The starting design is a 113-residue nanobody set against a largely helical patch of its target, a SiaC family regulatory phosphoprotein domain-containing protein from unclassified Bacteroidota. All structures and binding effects here are computed, not measured in a laboratory.

Target: MKPLIIEPTFDTPEIVLDKQKGHFSFSGRSMPENPKEFFNPIIEWIDSYMKNPLNETHVIFKLEYFNTVSSRRIMEILEQFSELLNSGNKIKIDWYYEENDLDMKKAGEEFSIIVGIPIETLIVN

Starting design: QVQLVESGGGLVQPGRSLRLSCAASGYNLGNAYRAWYRQAPGKQRELVASISFSGKLNYADSVKGRFTISRDNGKNTVYLQMNSLKPEDTAVYYCNVNRNEYWGQGTQVTVSS

A model of the two together, with the target as the first chain:
């Protein structure tokens, strides 16, 4: 399965989705001008991954900022990953926040409840 | 912080119906994910029905067409309507949020003649 790697811009996060290396990460700022164009390839990649996922999937979010449209897309992505729990696969979601950004910590906690997926909130080093 | 209380279980004859309720407190769940699981004696806990944030419904094959999950966001409550009950549906039914630590205490459903 070919990895999906998207380089960051000022307005869009870095995306690394690599099954062979077992690396799944989302980092940076998310306020894309065209949200469908940015997120659709990511959502499609994850749909394909779900057909034959790893026994354990470790996903890392290190977001500095995201707008309301991105919030809905992030919840959609988390919901896709939560399907692993329906099939008995293991998932670990790490949600990083800066020590002084308690709103980001709260967002991770709220996403966990809303989506129905365990999320661990961690301070950025 | 989310506290869940199930109700509506009981002893019923095959072919009858029951409606389970799960009231949440300590947090307003809105459209958040909720699920019903069940565990029969000597068996593993299994998913019965779920309703996702986006409104996607999932049912175990053994209950499809007979059970319906629904939610009332104004009452912070999720329901399981169980029709055409069979002895195989006998189990403790649990309400769940976030698939992890937010479980109700369970309500017994017994279907027997």
């Amino acid at each position: 399965m070919k990895p999906l790697i998207i380089e960051p811009t000022f307005d869009t996060p870095e995306i690394v989705l690599d099954k062979q290396k077992g690396h799944f990460s989302f980092s940076g700022r998310s306020m894309p001008e065209n949200p469908k164009e940015f997120f659709n390839p990511i959502i499609e990649w994850i749909d394909s991954y779900m057909k034959n996922p790893l026994n354990e999937t470790h996903v890392i979010f290190k977001l500095e900022y995201f707008n309301t449209v991105s919030s809905r897309r992030i919840m959609e992505i988390l919901e896709q990953f939560s399907e692993l729990l329906n099939s008995g696969n293991k998932i670990k979601i790490d949600w990083y926040y800066e020590e002084n950004d308690l709103d980001m910590k709260k967002a991770g906690e709220e996403f966990s409840i809303i989506v129905g997926i365990p999320i661990e909130t961690l301070i950025v080093n | 912080q989310v506290q869940l209380v199930e109700s509506g279980g009981g002893l019923v004859q095959p072919g009858r119906s029951l409606r389970l309720s799960c009231a949440a407190s300590g947090y307003n769940l809105g459209n958040a994910y909720r699920a019903w699981y069940r565990q029969a004696p000597g068996k593993q806990r299994e998913l019965v029905a779920s309703i996702s944030f986006s409104g996607k419904l999932n049912y175990a094959d053994s209950v499809k067409g007979r059970f319906t999950i629904s939610r009332d966001n104004g009452k912070n409550t999720v329901y399981l309507q169980m029709n055409s009950l069979k002895p195989e549906d006998t189990a403790v039914y649990y309400c769940n949020v976030n698939r992890n630590e937010y479980w109700g205490q369970g309500t017994q459903v017994t279907v027997s003649s």

Numbering runs sequentially along each chain, without an antibody scheme. The binder's Y27, A32, F53, V97 and Y102 gather around target I113 and I114, and binder Y33 pairs its backbone with that of target I114. In CDR2, S52 and S54 hydrogen-bond to target E79, while K56 forms a salt bridge with target E83. From CDR3, R99 reaches target L85, N86 and G116.

Round 1. Is the substitution N98Y likely to hurt the interaction with the target?

Prediction: No, it probably stays about the same, so N98 is kept. This CDR3 asparagine only grazes the target, whereas tyrosine packs against target I113, G116, I117 and P118. Binder Y33, N100 and Y102 lose packing, which may cancel the benefit.

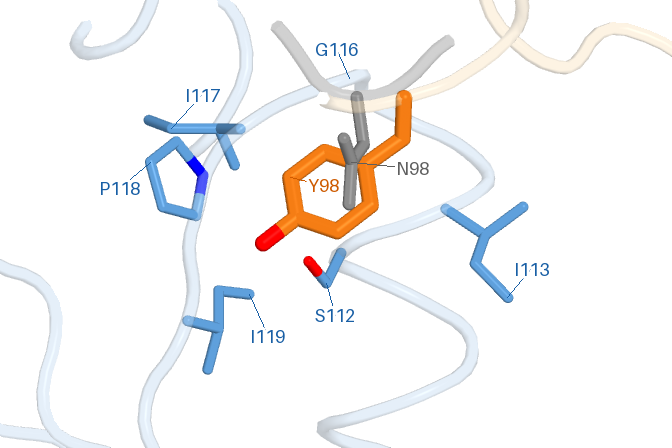
N98Y near target I113 and G116 to P118, with the old side chain gray, the new one orange and target residues blue. Each close-up shows one of several predicted models, with close polar atoms joined by dashes; some don't hold up in repeat predictions, and the text doesn't count them.

Round 2. Does S52A weaken the interaction?

Prediction: No, it is essentially unaffected, and S52 stays. Alanine lacks the hydroxyl that bonds to target E79, suggesting that this CDR2 hydrogen bond is dispensable.

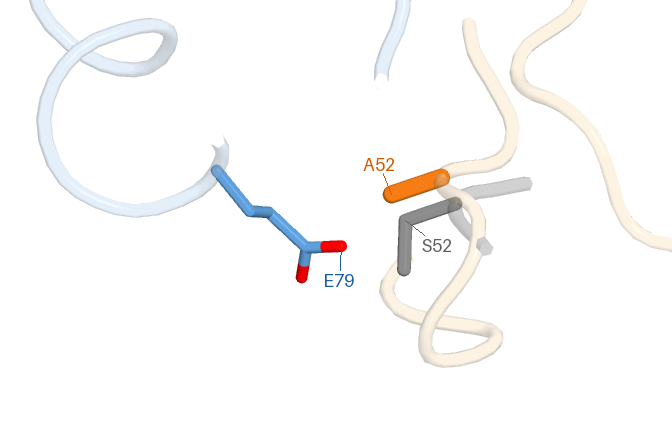
S52A beside target E79.

Round 3. What does N98G do to affinity?

Prediction: It raises it, and this design becomes the current lead. Like asparagine, glycine hardly meets the target. Elsewhere, binder F53 gains a backbone hydrogen bond to target E79, while packing on target V115 and P118 is lost. Glycine's flexibility may let the binder settle more favorably.

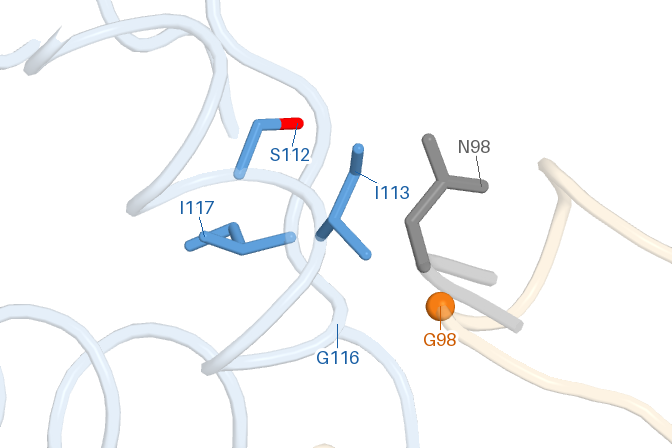
N98G near target S112, I113, G116 and I117.

Round 4. Can K56R, G98E and E101H together be regarded as beneficial?

Prediction: No, they are highly detrimental. In the current lead, K56 pairs with target E83, while G98 and E101 in CDR3 lie by target I113. The variant has no reliable pose, so contacts cannot identify the cause.

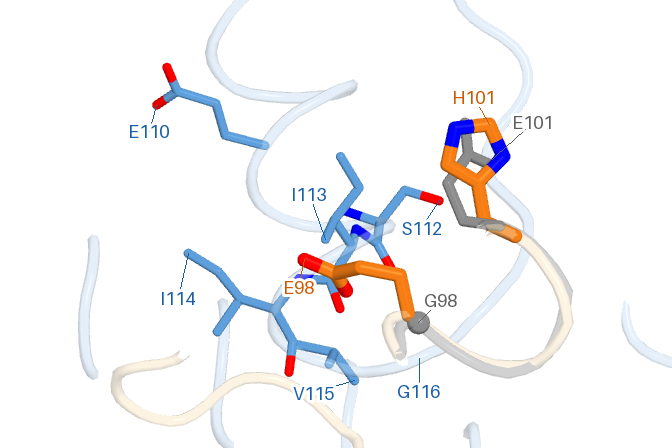
G98E and E101H overlaid on the earlier pose, near target S112 to G116.

Round 5. Would F53D be a gain or a loss for binding?

Prediction: A large loss. This CDR2 phenylalanine rests on target M75 and I114, and with aspartate the binder cannot be placed confidently. A short, charged group probably suits those hydrophobic neighbors poorly, especially near acidic target E79.

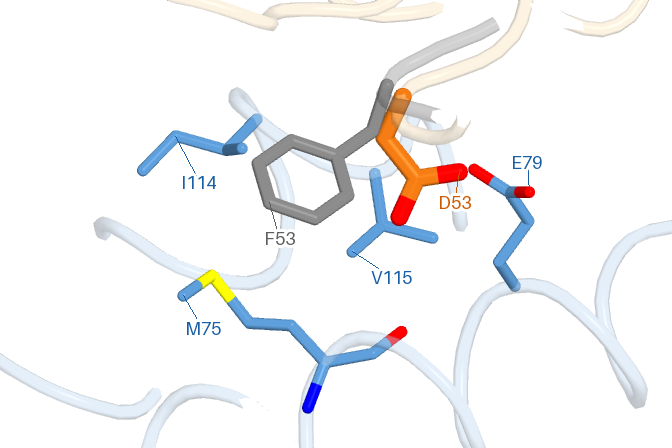
F53D overlaid on the earlier pose, near target M75, E79 and I114.

Round 6. Is F53K harmful or helpful to the complex?

Prediction: Very harmful, again leaving no convincing pose. Since both charges fail, losing the ring's packing on target M75 and I114 is a likelier explanation than repulsion alone.

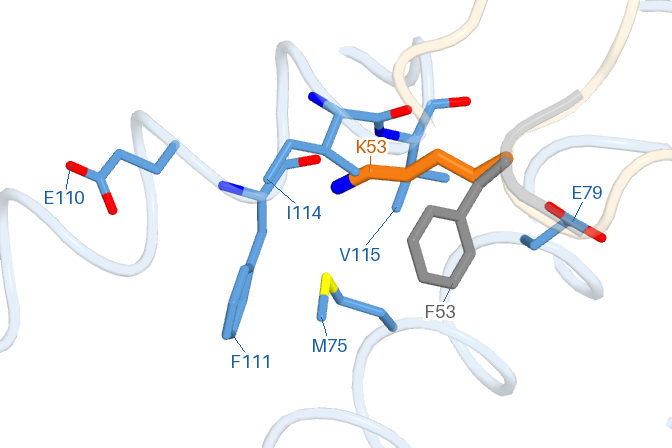
F53K overlaid on the earlier pose, near target M75, E79, F111 and I114.

Round 7. Are S54A, N58D and Y102Q likely to hurt the interaction?

Prediction: Yes, badly. The binder shifts: S54's bonds to target E79 give way to a backbone bond between A54 and target D47. Binder position 58 loses its glancing contact with target N86, and position 102 leaves target I113. Bonds from binder F53 to target E79 and binder R99 to target N86 also vanish. No single substitution can be blamed.

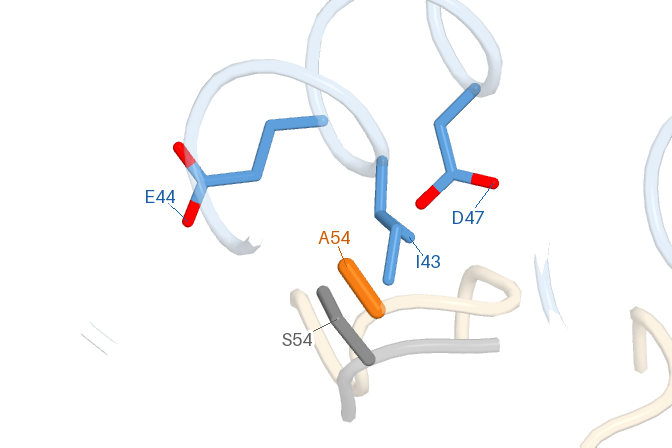
S54A near target I43, E44 and D47, with the old binder overlaid on the new pose.

Round 8. Do G98L, N100E and E101H weaken the interaction?

Prediction: Yes, they weaken it. In CDR3, L98 packs on target S112, G116 and I117, position 101 trades target I113 for P118, and position 100 still lacks a steady partner. Binder R99 gains a hydrogen bond to target S82, but binder Y102 leaves target I113. Added contacts evidently do not guarantee a better fit.

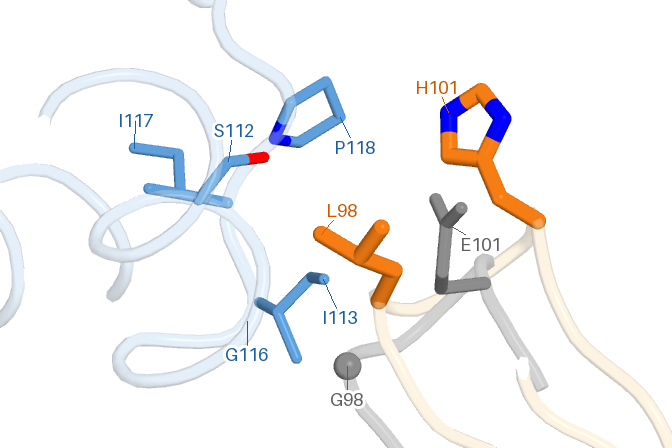
G98L and E101H near target S112, I113 and G116 to P118.

Round 9. What does Y33G do to affinity?

Prediction: It lowers it sharply. This CDR1 position keeps its backbone hydrogen bond with target I114 but stops packing on target G116. The side chain therefore seems important, whether for that packing or for steadying its loop.

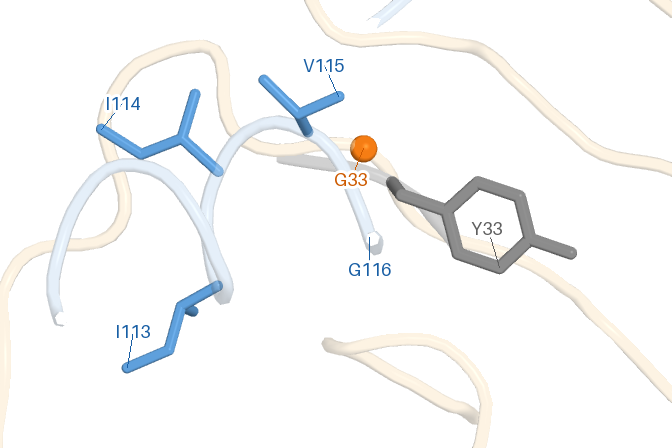
Y33G beside target I113 to G116.

Round 10. Can Y33S, K56D and R99V be regarded as beneficial?

Prediction: No, they are highly detrimental, and no dependable pose emerges. They remove the ring lying on target G116, put an acid where lysine pairs with target E83, and drop the arginine that bonds to target N86 and G116. Any of these could contribute.

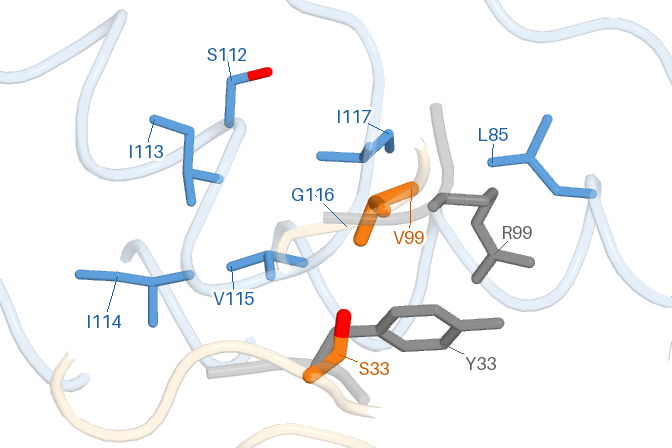
R99V and Y33S overlaid on the earlier pose, near target L85, I114 and G116.

Round 11. Would N58Y, R99Y and Y102H be a gain or a loss?

Prediction: A loss, with the binder docking differently. Its position 99 leaves target L85, N86 and G116 to pack on target S71, M75, F111 and I114 and hydrogen-bond to target E110. Binder position 58 moves from near target N86 onto target I113, which binder H102 no longer holds. The new arrangement apparently fails to repay what is lost.

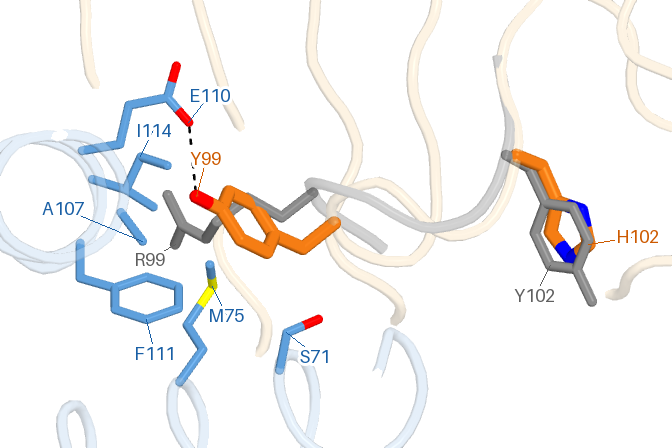
R99Y and Y102H with target M75, E110, F111 and I114, the old binder overlaid on the new pose.

Round 12. Are S52L, F53G and S54R harmful or helpful?

Prediction: Very harmful, with the binder's placement left uncertain. CDR2 gives up both hydroxyls that hold target E79 and the ring covering target M75 and I114. Losing the ring may be enough, though this round does not isolate it.

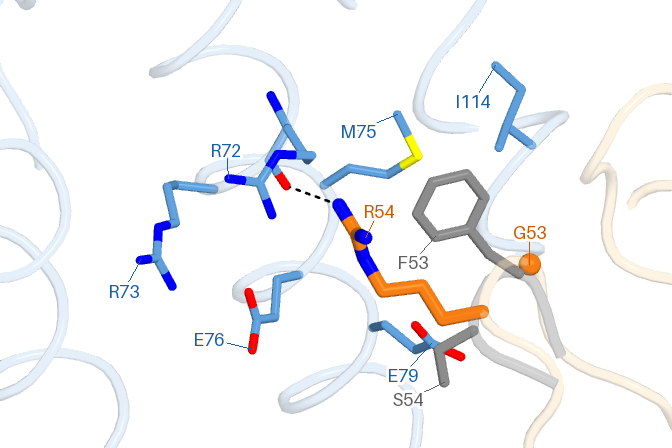
S54R and F53G near target M75, E76, E79 and I114.

Round 13. Are Y33Q, F53S and G98A likely to hurt the interaction?

Prediction: Yes, severely, and no trustworthy pose remains. Polar groups replace the rings that pack on target G116, M75 and I114. That plausibly outweighs adding a methyl group at the binder's lightly engaged position 98.

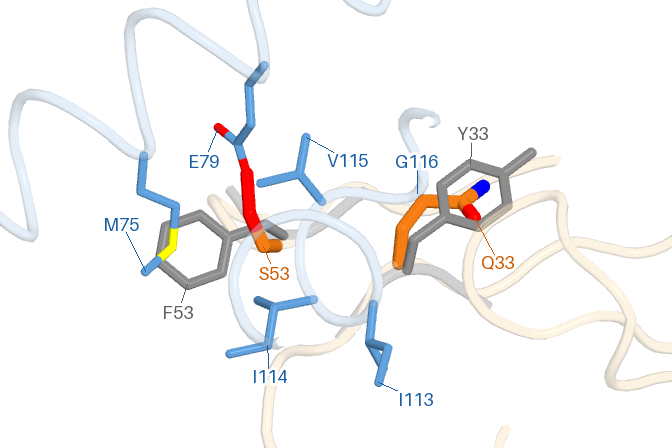
F53S and Y33Q near target M75, E79, I114 and G116.

Round 14. Do A32L, K56N and N58D weaken the interaction?

Prediction: Yes, greatly, leaving no settled pose. Leucine may crowd target I114 where CDR1's alanine fits, asparagine cannot keep the salt bridge to target E83, and aspartate adds charge near target N86. Their effects cannot be separated.

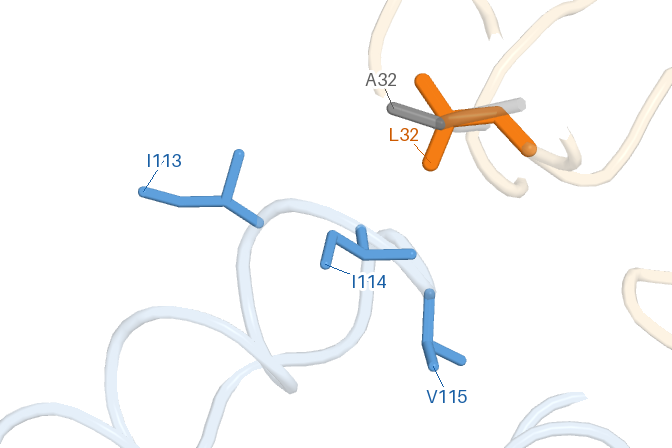
A32L beside target I113, I114 and V115.

Round 15. What does E101Y do to affinity?

Prediction: It raises it, and E101Y joins N98G in the current lead. The CDR3 glutamate packs on target I113; tyrosine keeps that contact and adds both packing and a hydrogen bond with target S112. A ring bearing a hydroxyl seems well suited to these adjoining nonpolar and polar residues.

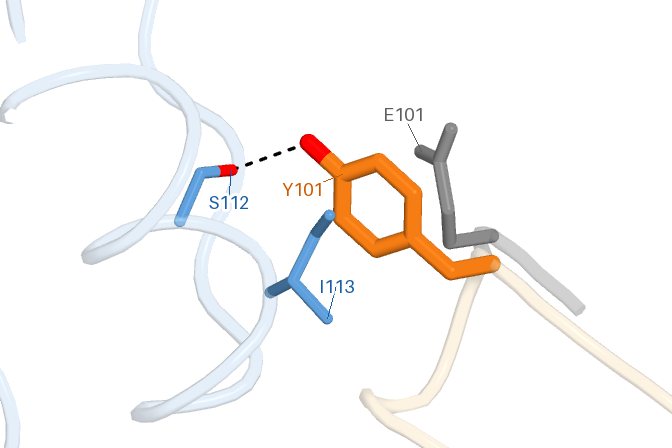
E101Y beside target S112 and I113.

Round 16. Can N31P, A32G and N100T be regarded as beneficial?

Prediction: Yes, and all three enter the current lead. Their own contacts explain little: binder position 31 still just brushes target I114, position 32 eases off it, and position 100 loses a faint contact with target P118. However, binder L29 now packs on target E110, I113 and I114. Proline and glycine may reshape CDR1 to bring it in, but the credit belongs to the set.

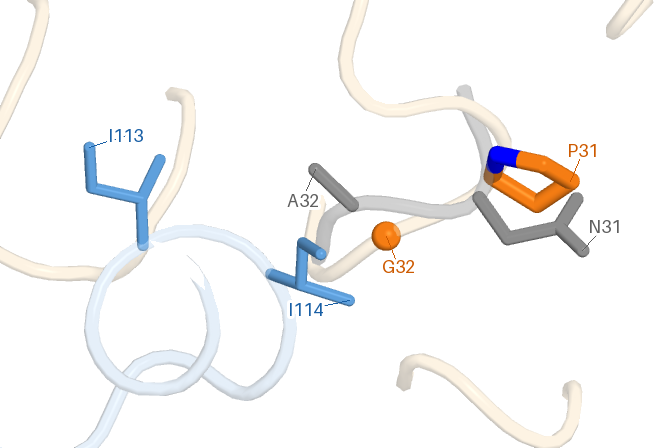
A32G and N31P beside target I113 and I114.

Round 17. Would G98K be a gain or a loss?

Prediction: A large loss, with no reliable pose. Glycine skims target S112, I113 and G116, where lysine's charge may be hard to accommodate. Bulk alone is a doubtful explanation, since tyrosine matches asparagine here in the starting design.

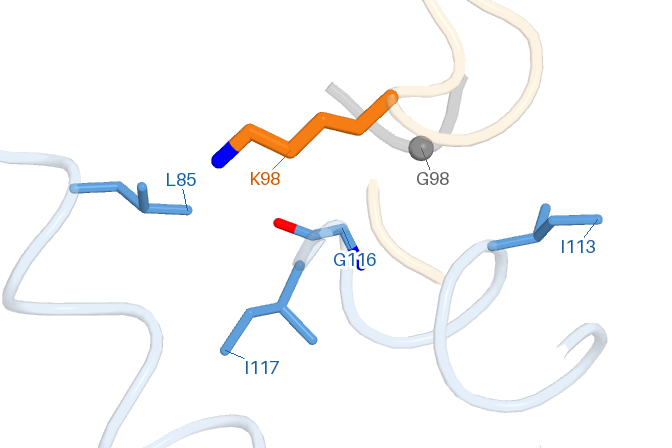
G98K overlaid on the earlier pose, near target L85, I113, G116 and I117.

Round 18. Are F53K, S54I and G98W harmful or helpful?

Prediction: Very harmful, and the binder cannot be placed with confidence. F53K, already damaging alone, removes the ring from target M75 and I114. S54I also deletes a hydroxyl bonded to target E79, and G98W adds bulk near target I113.

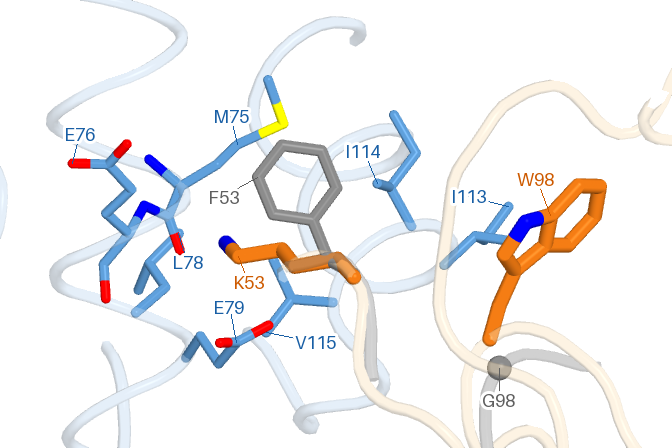
F53K and G98W overlaid on the earlier pose, near target M75, E79, I113 and I114.

Round 19. Is F53Y likely to hurt the interaction?

Prediction: No, it probably stays about the same, and the current lead keeps F53. Tyrosine preserves the packing on target M75 and I114 and the backbone bond to target E79. Its hydroxyl appears to add little.

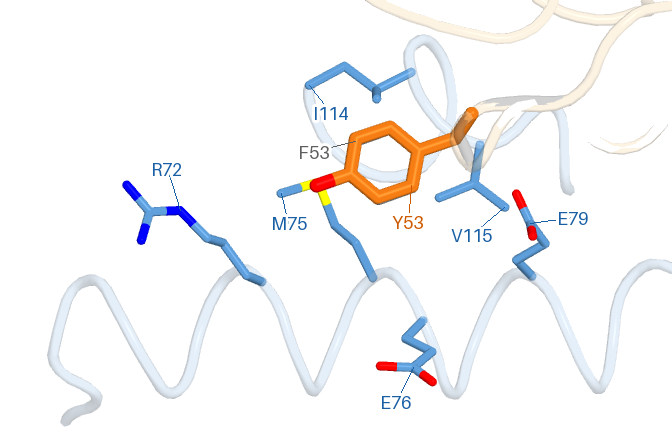
F53Y near target M75, E76, E79 and I114.

The best design overall comes from round 16 and carries N31P, A32G, N98G, N100T and E101Y. It is predicted to bind far better than the start, with a confidently modelled interface.

Final design: QVQLVESGGGLVQPGRSLRLSCAASGYNLGPGYRAWYRQAPGKQRELVASISFSGKLNYADSVKGRFTISRDNGKNTVYLQMNSLKPEDTAVYYCNVGRTYYWGQGTQVTVSS

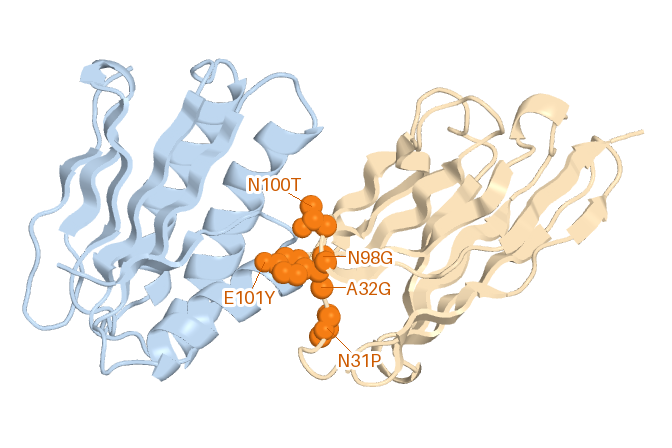
The final complex, with the target pale blue, the binder pale orange and side chains that differ from the start as orange spheres.

The predictions favor a binder that covers target M75, I113 and I114 with nonpolar groups and meets the surrounding polar residues. On the binder, that means phenylalanine or tyrosine at 53, tyrosine at 33 against target G116, and tyrosine at 101 against target S112 and I113. Glycine is the best residue tried at binder 98, and P31, G32 and T100 are favored as a set that comes with added packing by binder L29.

The favored designs also keep binder S54 bonded to target E79, binder K56 paired with target E83, and binder R99 bonded to target N86 and G116, although none of these is tested alone. The hydroxyl of binder S52 looks optional. The predictions argue against either charge at binder 53, lysine at 98, stripping the side chain from 33, and combinations that disturb several established contacts at once.